The target is addiction module toxin RelE from Muribaculaceae.

Target sequence: MDEYHLCPLDDIGNPKYEFYFLYKNGRCFCKEFIDSLQQKSDIDELAELLAIMGKVDNNNLPQSKYRHITGGKRDRKDVYEFKTKHLRLYAIKKEPDNYLVVAGYKKGQDKDIAKVFRHFNYIPDRIAIKDESDEVEAGKDSGSDDVK

Starting minibinder sequence: MKRRRKSIYEKRFDRLVKRVKRKGELSRLTEVAIIYSVVQMIAELNPDEDGKPQDPTKLIKNVNVTVIRDDNGKVIGVKIEVELKNGKKYTLEA

In silico complex, binder last:
Amino acid sequence: MDEYHLCPLDDIGNPKYEFYFLYKNGRCFCKEFIDSLQQKSDIDELAELLAIMGKVDNNNLPQSKYRHITGGKRDRKDVYEFKTKHLRLYAIKKEPDNYLVVAGYKKGQDKDIAKVFRHFNYIPDRIAIKDESDEVEAGKDSGSDDVK
Amino acid sequence: MKRRRKSIYEKRFDRLVKRVKRKGELSRLTEVAIIYSVVQMIAELNPDEDGKPQDPTKLIKNVNVTVIRDDNGKVIGVKIEVELKNGKKYTLEA
């Protein structure tokens, strides 16, 4: 009964890959973390994290900024971590797409990794793309032509 | 000789500023996306000795994005303040 949808994150600019926020039942944990940041240093570091995502190349395995996350035997095998000094962002790789599912601080990453597998170990093979709605929640009519 | 075409980062910056003006606020994601676009544009403006864009993570010390408001408090634009690691500073209002 869980419902999933993707919202594009078009602002990365990677020449090979596409990035999406993955929502589960109307929530994206990754987007919620991003929206919660208040400290300037964290905001700047998140911009650095986006830059890393813009440079990742699947055929050149990651520098110290990008790694595969190995779960347990029953866990999915396509979870990857983008990282900076203090921030971690977790994605499910469905080449050429990256579904951003969870983000957090390095402190607490074990809980965040567990959250990835707890909530997203199963996802449908086909997931609807909904453009827009996360940036335009400021009182716009649902179904507006400018709401994506 | 060449006409100046907007880069993809410049186009994204323009779109993001338009989004801020339309919404009347600067969301965290929009702020981060603006910073990223600006950092890439600045890297293009400060090439290395070979004429290649520098690595923005090694070039930029700080980027600050704030809204510009009119006398009635309405958002009319954004102000971008960039400090490079070499001490150079840029200010952009859009």

All structures and outcomes here are computed rather than measured, so read every binding effect as a prediction.

## Design 1: The chain ends

Binder Lys2, in a loop, and Ala94, in strand 3, have no steady contact with the target. For predicted binding, is p.Lys2Ser + p.Ala94Val one to keep or toss?

Result: Keep; predicted binding improves, and this becomes the current lead. Neither new residue engages the target, while binder Leu29 and Tyr36 stop packing against target Ile34 and Ile12, respectively. The contacts do not explain the gain.

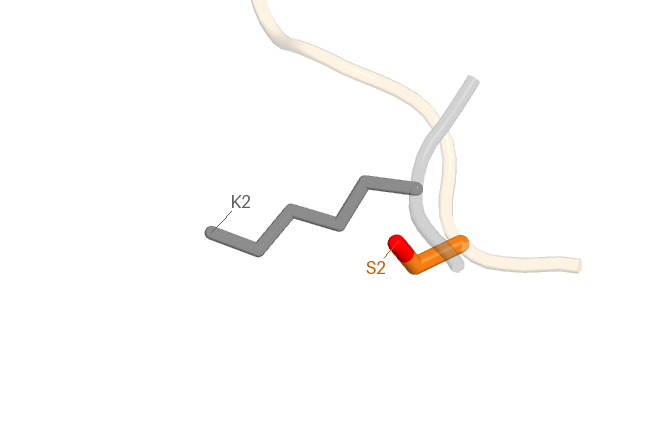
Close-up of p.Lys2Ser, with the old side chain gray and the new one orange; target residues, otherwise blue, are too distant to draw. These views use one predicted model apiece and draw its polar contacts as dashes; the text follows the consensus of the predictions, so the two can differ.

## Design 2: Position 28

In helix 2, binder Arg28 rests against target Ile34 and Ile43 and hydrogen-bonds to the Leu37 backbone. If the budget covers only predicted improvements, does p.Arg28Pro qualify?

Result: It doesn't; predicted binding drops sharply. No reliable bound arrangement emerges. Proline cannot donate arginine's hydrogen bond and may also distort the helix.

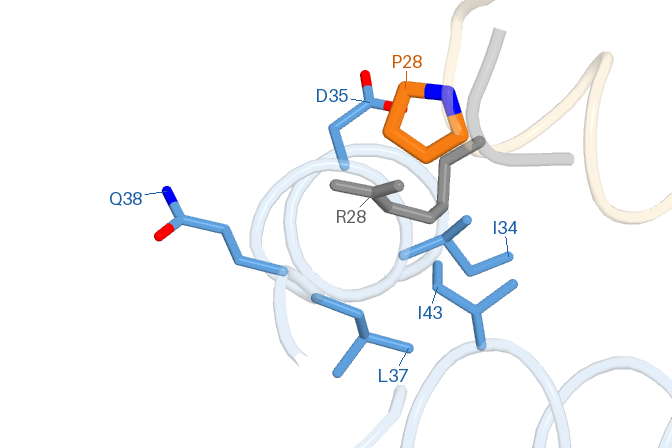
Binder p.Arg28Pro with target Ile34, Asp35, Leu37, Gln38 and Ile43.

## Design 3: Positions 22 and 32

Binder Arg22, in helix 1, has no steady target partner, while Val32, in helix 2, nestles against target Leu46, Ala47 and Leu50. Where does p.Arg22Ser + p.Val32Met land relative to the current lead?

Result: Far below it in predicted binding. The binder cannot be placed with confidence. The longer methionine may crowd the target helix, but either substitution could be responsible.

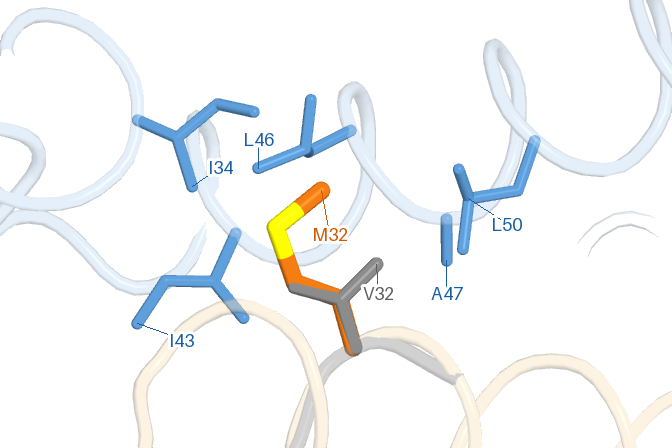
Binder p.Val32Met, laid onto the earlier design's pose, with target Ile34, Ile43, Leu46, Ala47 and Leu50.

## Design 4: Position 40

Consider p.Gln40Glu, which replaces a helix 2 glutamine that has no lasting target contact. Does it raise, lower or preserve predicted binding?

Result: It raises predicted binding and joins the current lead. Binder Glu40 forms a salt bridge with target Lys55, and binder Tyr36 regains its packing against target Ile12. Either contact may help, although the benefit could also come from removing glutamine.

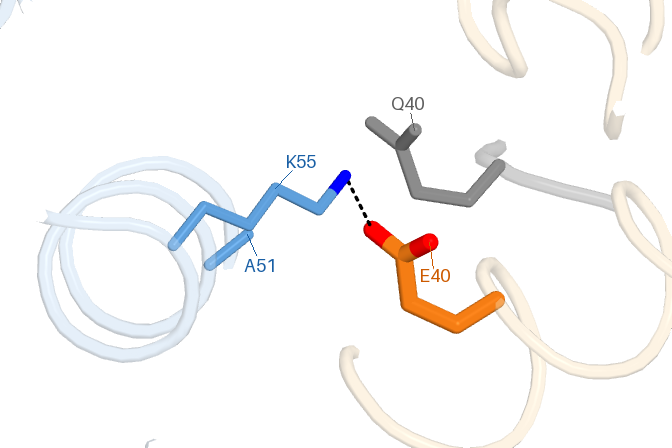
Binder p.Gln40Glu with target Ala51 and Lys55.

## Design 5: Position 28

Binder Arg28 now lies against target Ile34, Asp35 and Ile43, still hydrogen-bonding to the Leu37 backbone. Would p.Arg28Pro be preferred over the current lead for engaging the target?

Result: No, the current lead is predicted to bind far better. Pro28 retains only the contact with target Asp35. Binder Val32 picks up target Ile43, which apparently cannot make up for arginine's lost packing and hydrogen bond.

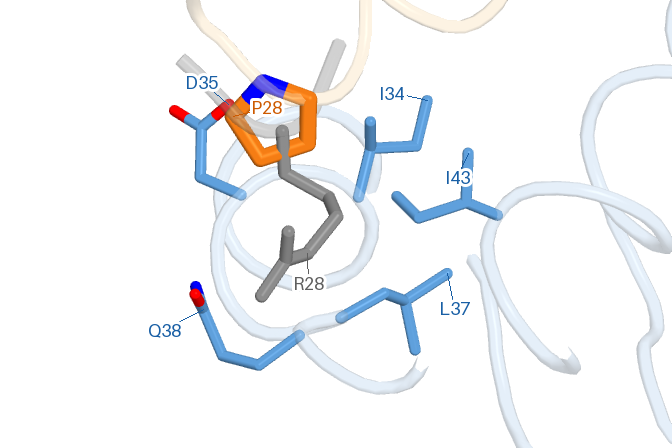
Binder p.Arg28Pro beside target Ile34, Asp35, Leu37, Gln38 and Ile43.

## Design 6: Position 16

Binder Leu16, in helix 1, only grazes target Asp11. Is p.Leu16Arg one to keep or toss?

Result: Toss; modelled binding is much worse. Arg16 makes a salt bridge with target Asp11, so the contacts alone do not explain the loss. Possibly leucine supports the binder's own fold, or another positive charge is unwelcome beside binder Arg15 and Arg19.

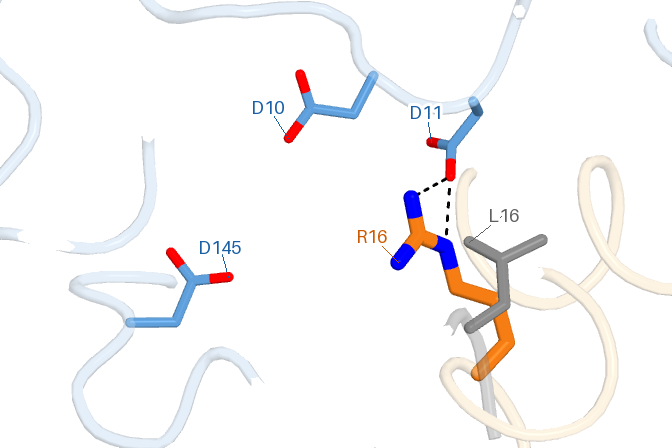
Binder p.Leu16Arg with target Asp10, Asp11 and Asp145.

## Design 7: Position 29

Binder Leu29, in helix 2, sits against target Leu9 and Phe21. Does p.Leu29His qualify for a budget reserved for better predicted binders?

Result: It doesn't; expected binding falls steeply. The complex has no dependable arrangement. Polar histidine is probably a poor match for this hydrophobic patch, where burial would leave its ring nitrogens short of hydrogen-bond partners.

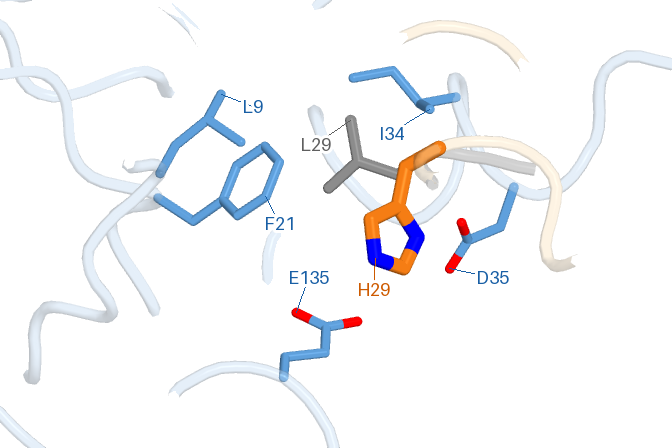
Binder p.Leu29His with target Leu9, Phe21, Ile34, Asp35 and Glu135.

## Design 8: Position 12

Binder Arg12, in helix 1, leans on target Asp11. Where does p.Arg12Asn land relative to the current lead?

Result: Above it in predicted binding, so the substitution is carried forward. Asn12 only brushes target Asp10, Asp11 and Gly13. A shorter, neutral side chain may fit more easily beside this loop, though such light contacts do not establish the reason.

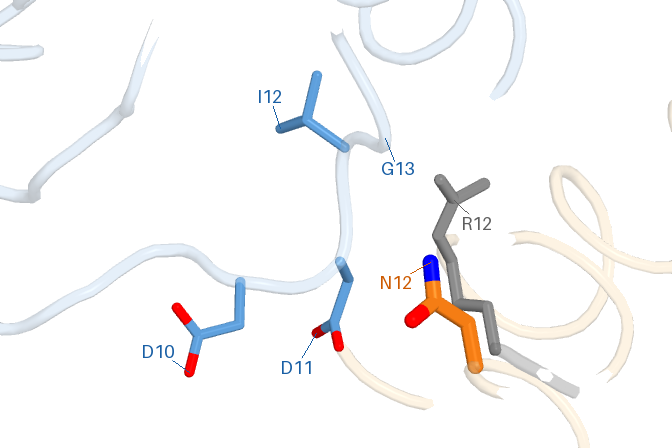
Binder p.Arg12Asn with target Asp10, Asp11, Ile12 and Gly13.

## Design 9: Positions 35 and 40

In helix 2, binder Ile35 meets target Ala47, while binder Glu40 now only skims target Ala51 and Lys55. Does p.Ile35Leu + p.Glu40Ile raise, lower or preserve predicted binding?

Result: It lowers predicted binding greatly. The binder's placement becomes uncertain. Leucine's different branching may spoil the fit at target Ala47, and isoleucine offers target Lys55 no charge partner, but the two effects cannot be separated.

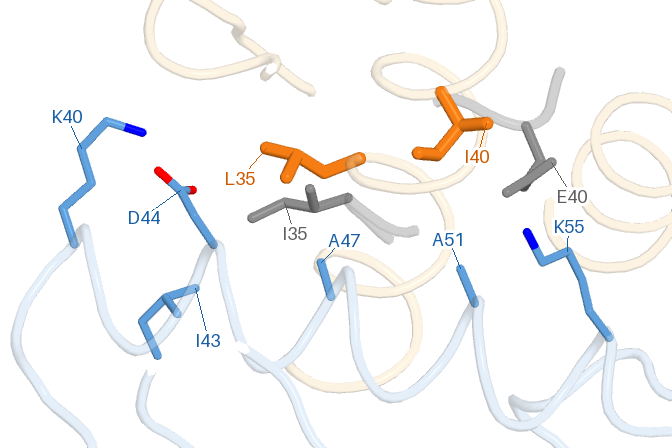
Binder p.Ile35Leu + p.Glu40Ile with target Lys40, Ile43, Asp44, Ala47, Ala51 and Lys55.

## Design 10: Position 28

Binder Arg28 currently contacts target Ile34 and Ile43 and hydrogen-bonds to both Gln38 and the Leu37 backbone. Would p.Arg28Pro be preferred in this setting?

Result: No, computed binding strongly favors the current lead. Pro28 makes only glancing contact with target Ile34, Asp35, Leu37 and Ile43. Its compact ring probably lacks the reach, as well as the hydrogen-bond donors, to anchor here.

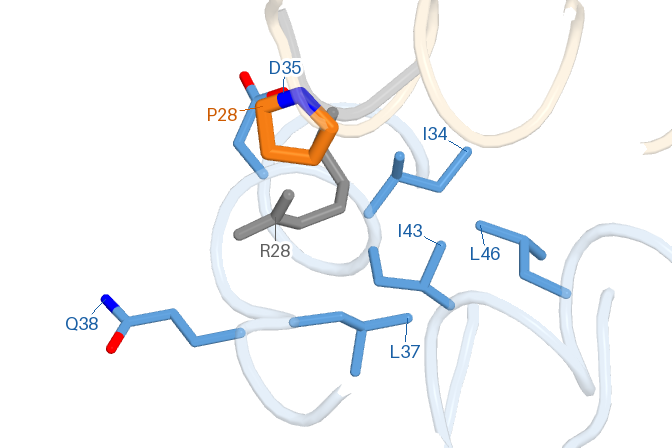
Binder p.Arg28Pro with target Ile34, Asp35, Leu37, Gln38, Ile43 and Leu46.

## Design 11: Position 35

Binder Ile35 presses from helix 2 against target Ala47. Keep or toss p.Ile35Arg?

Result: Toss; predicted binding worsens severely. No convincing docked structure appears. A long, charged arginine probably suits alanine's small nonpolar surface much less well than isoleucine does.

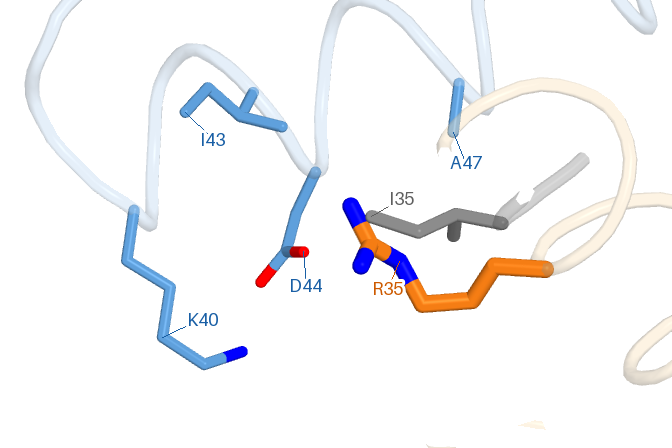
Binder p.Ile35Arg with target Lys40, Ile43, Asp44 and Ala47.

## Design 12: Positions 8 and 28

Binder Ile8, in helix 1, touches target Gly13. Binder Arg28 contacts target Ile34 and Ile43 and hydrogen-bonds to Gln38 and the Leu37 backbone. With funds only for predicted gains, does p.Ile8Met + p.Arg28Lys qualify?

Result: It doesn't; modelled binding goes far down. Met8 still touches target Gly13. Lys28 packs against target Asp35 and Leu37 and hydrogen-bonds to their backbones, but loses Ile34, Gln38 and Ile43. Positive charge alone may not replace arginine's broad, flat guanidinium group, though Met8 could share the blame.

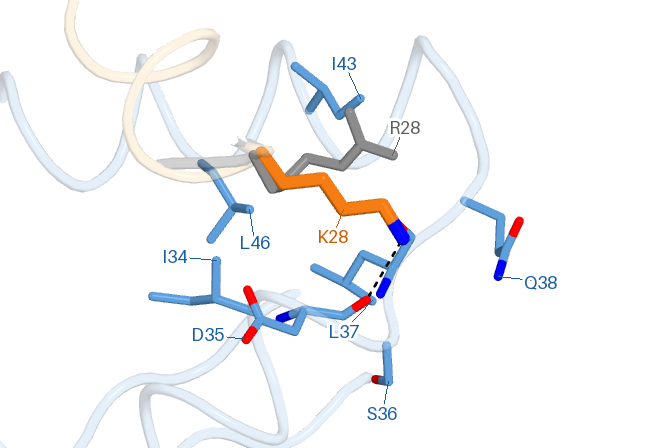
Binder p.Arg28Lys with target Ile34, Asp35, Ser36, Leu37, Gln38, Ile43 and Leu46.

## Design 13: Position 22

Binder Arg22, in helix 1, now rests on target Asp134 and forms a salt bridge with it. Where does p.Arg22Gln land relative to the current lead?

Result: Far below it in expected binding. Gln22 has no steady target partner, and binder Arg15 loses its salt bridge to target Asp11, although binder Lys23 gains contact with target Glu132. Weaker attraction to the acidic loops is a plausible cause.

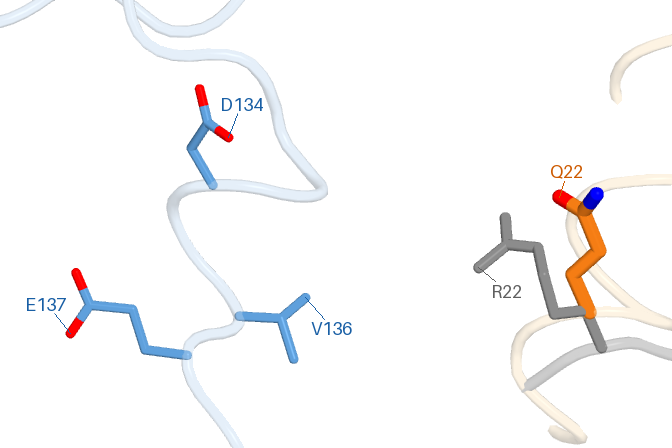
Binder p.Arg22Gln with target Asp134, Val136 and Glu137.

## Design 14: Position 62

Consider p.Asn62His, in strand 1, where binder Asn62 hydrogen-bonds to target Lys40. Does it raise, lower or preserve predicted binding?

Result: It lowers predicted binding by a wide margin. His62 makes no lasting target contact. Asparagine's amide oxygen probably accepts the lysine's hydrogen bond in a geometry that the bulkier ring cannot reproduce.

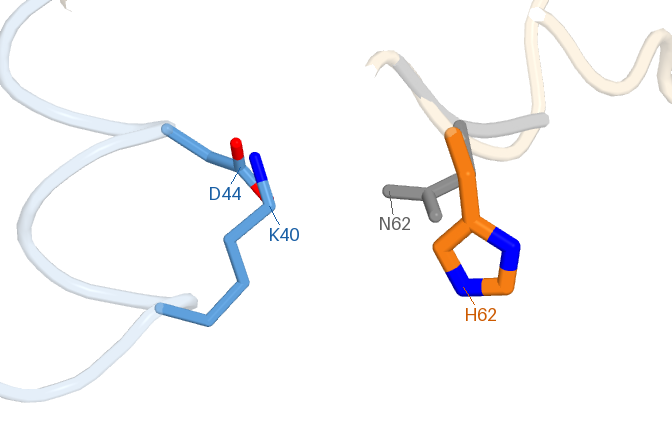
Binder p.Asn62His with target Lys40 and Asp44.

## Design 15: Position 32

Binder Val32, in helix 2, fits among target Ile43, Leu46, Ala47 and Leu50. Would p.Val32Ile be preferred over the current lead?

Result: No, the current lead is expected to bind far better. The variant has no trustworthy bound position. Isoleucine adds just one carbon and remains hydrophobic, which suggests that space between the helices is the limit.

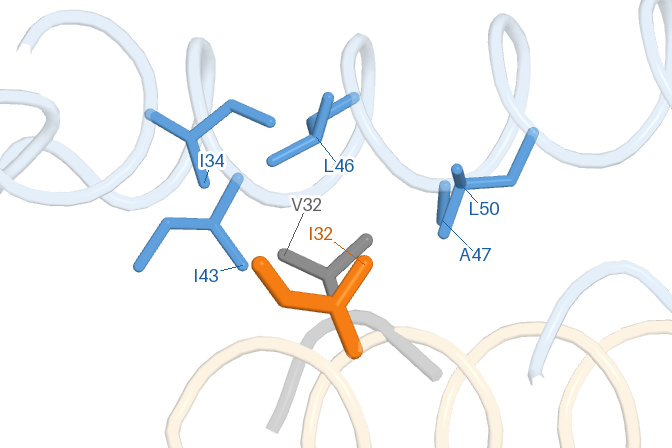
Binder p.Val32Ile with target Ile34, Ile43, Leu46, Ala47 and Leu50.

## Design 16: Position 32

Binder Val32 still contacts target Ile43, Leu46, Ala47 and Leu50. Is p.Val32Ala one to keep or toss?

Result: Keep; computed binding improves, making this the current lead. Ala32 touches only target Leu46 and Ala47, and binder Arg28 loses its packing against target Ile34. Despite those losses, a small side chain may let the helices settle together more comfortably, consistent with the poor predictions for designs carrying isoleucine or methionine here.

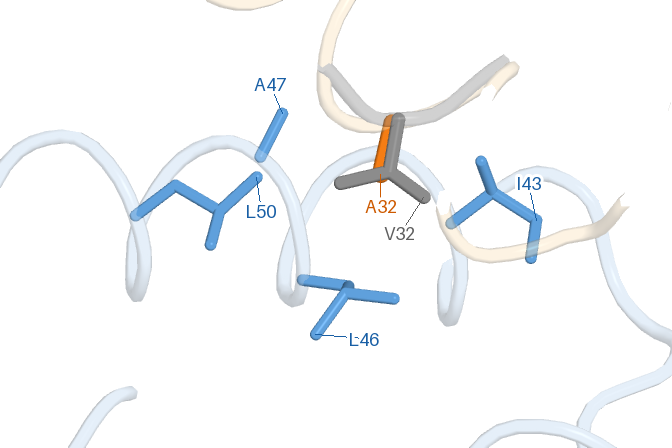
Binder p.Val32Ala with target Ile43, Leu46, Ala47 and Leu50.

## Design 17: Position 40

Binder Glu40, in helix 2, forms a salt bridge with target Lys55 in the current lead. If only predicted improvements earn a place in the budget, does p.Glu40Met qualify?

Result: It doesn't; predicted binding is about flat, so Glu40 stays. Met40 has no steady target contact, suggesting that the salt bridge is dispensable. Methionine's readiness to form a helix may offset the loss.

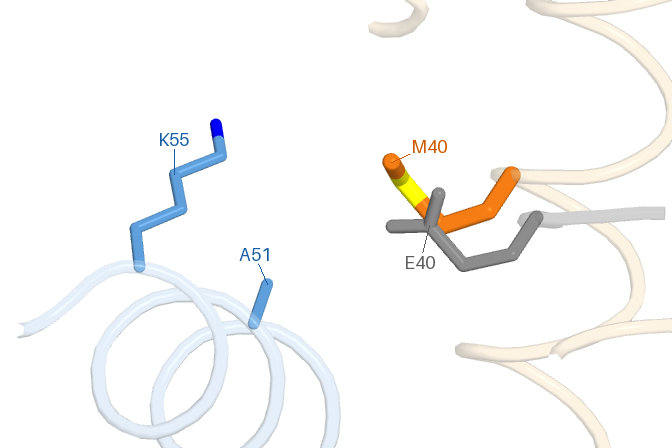
Binder p.Glu40Met with target Ala51 and Lys55.

## Design 18: Positions 9 and 16

In helix 1, binder Tyr9 lightly brushes target Ile12, and binder Leu16 now rests against target Asp11. Where does p.Tyr9His + p.Leu16Phe land relative to the current lead?

Result: Below it in predicted binding. His9 has no steady target contact, while Phe16 stays against target Asp11. Binder Asn12 gains packing against target Gly13, and binder Leu29 against target Asp11 and Leu46. However, binder Tyr36 loses its hydrogen bond to the target Ile12 backbone and its packing against Ile12 and Ala47. That disruption may explain the decline, and either substitution could cause it.

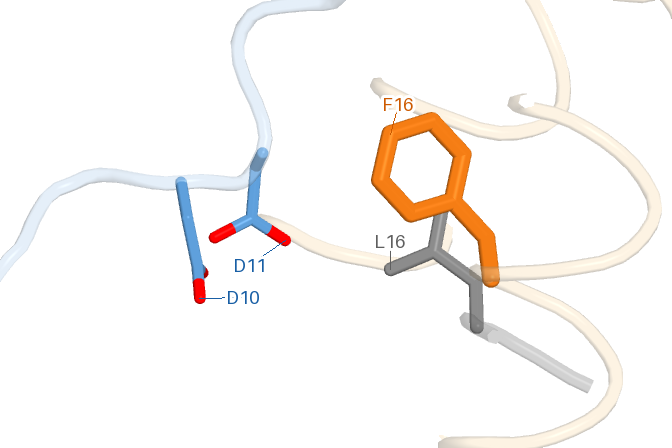
Binder p.Leu16Phe with target Asp10 and Asp11.

## What the predictions favor

The best overall is design 16, carrying p.Lys2Ser + p.Arg12Asn + p.Val32Ala + p.Gln40Glu + p.Ala94Val. It is predicted to bind far better than the start, and its interface is modelled with confidence.

Final sequence: MSRRRKSIYEKNFDRLVKRVKRKGELSRLTEAAIIYSVVEMIAELNPDEDGKPQDPTKLIKNVNVTVIRDDNGKVIGVKIEVELKNGKKYTLEV

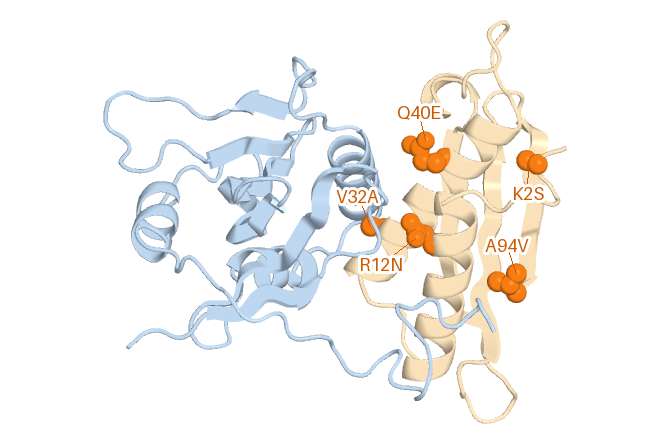
The whole final complex, with the target pale blue, the binder pale orange and side chains that differ from the start as orange spheres.

Binder helix 2 carries most of the modelled interface. The predictions favor a small alanine at 32, flanked by hydrophobic Leu29 against target Phe21 and hydrophobic Ile35 against target Ala47. Binder Arg28 and Tyr36 combine packing with hydrogen bonds to the target backbone, at Leu37 and Ile12 respectively. Binder Glu31 and Ala33 add contacts with target Ile43 and Asp11, though these two, like Tyr36, are never varied.

Around this core, binder Leu16 and Arg19 meet target Asp11 through packing and a salt bridge, while binder Asn62 and the Val63 backbone hydrogen-bond to target Lys40. In the binder, the predictions also favor asparagine over arginine at 12, glutamate or methionine at 40, and arginine at 22, although its salt bridge appears in only some models.

The binder changes they disfavor are proline at 28, extra bulk at 32, histidine at 29 or 62, glutamine at 22, and arginine at 16 or 35. Against this target, they favor a snug, uncrowded helix with its hydrogen bonds intact over simply adding contacts.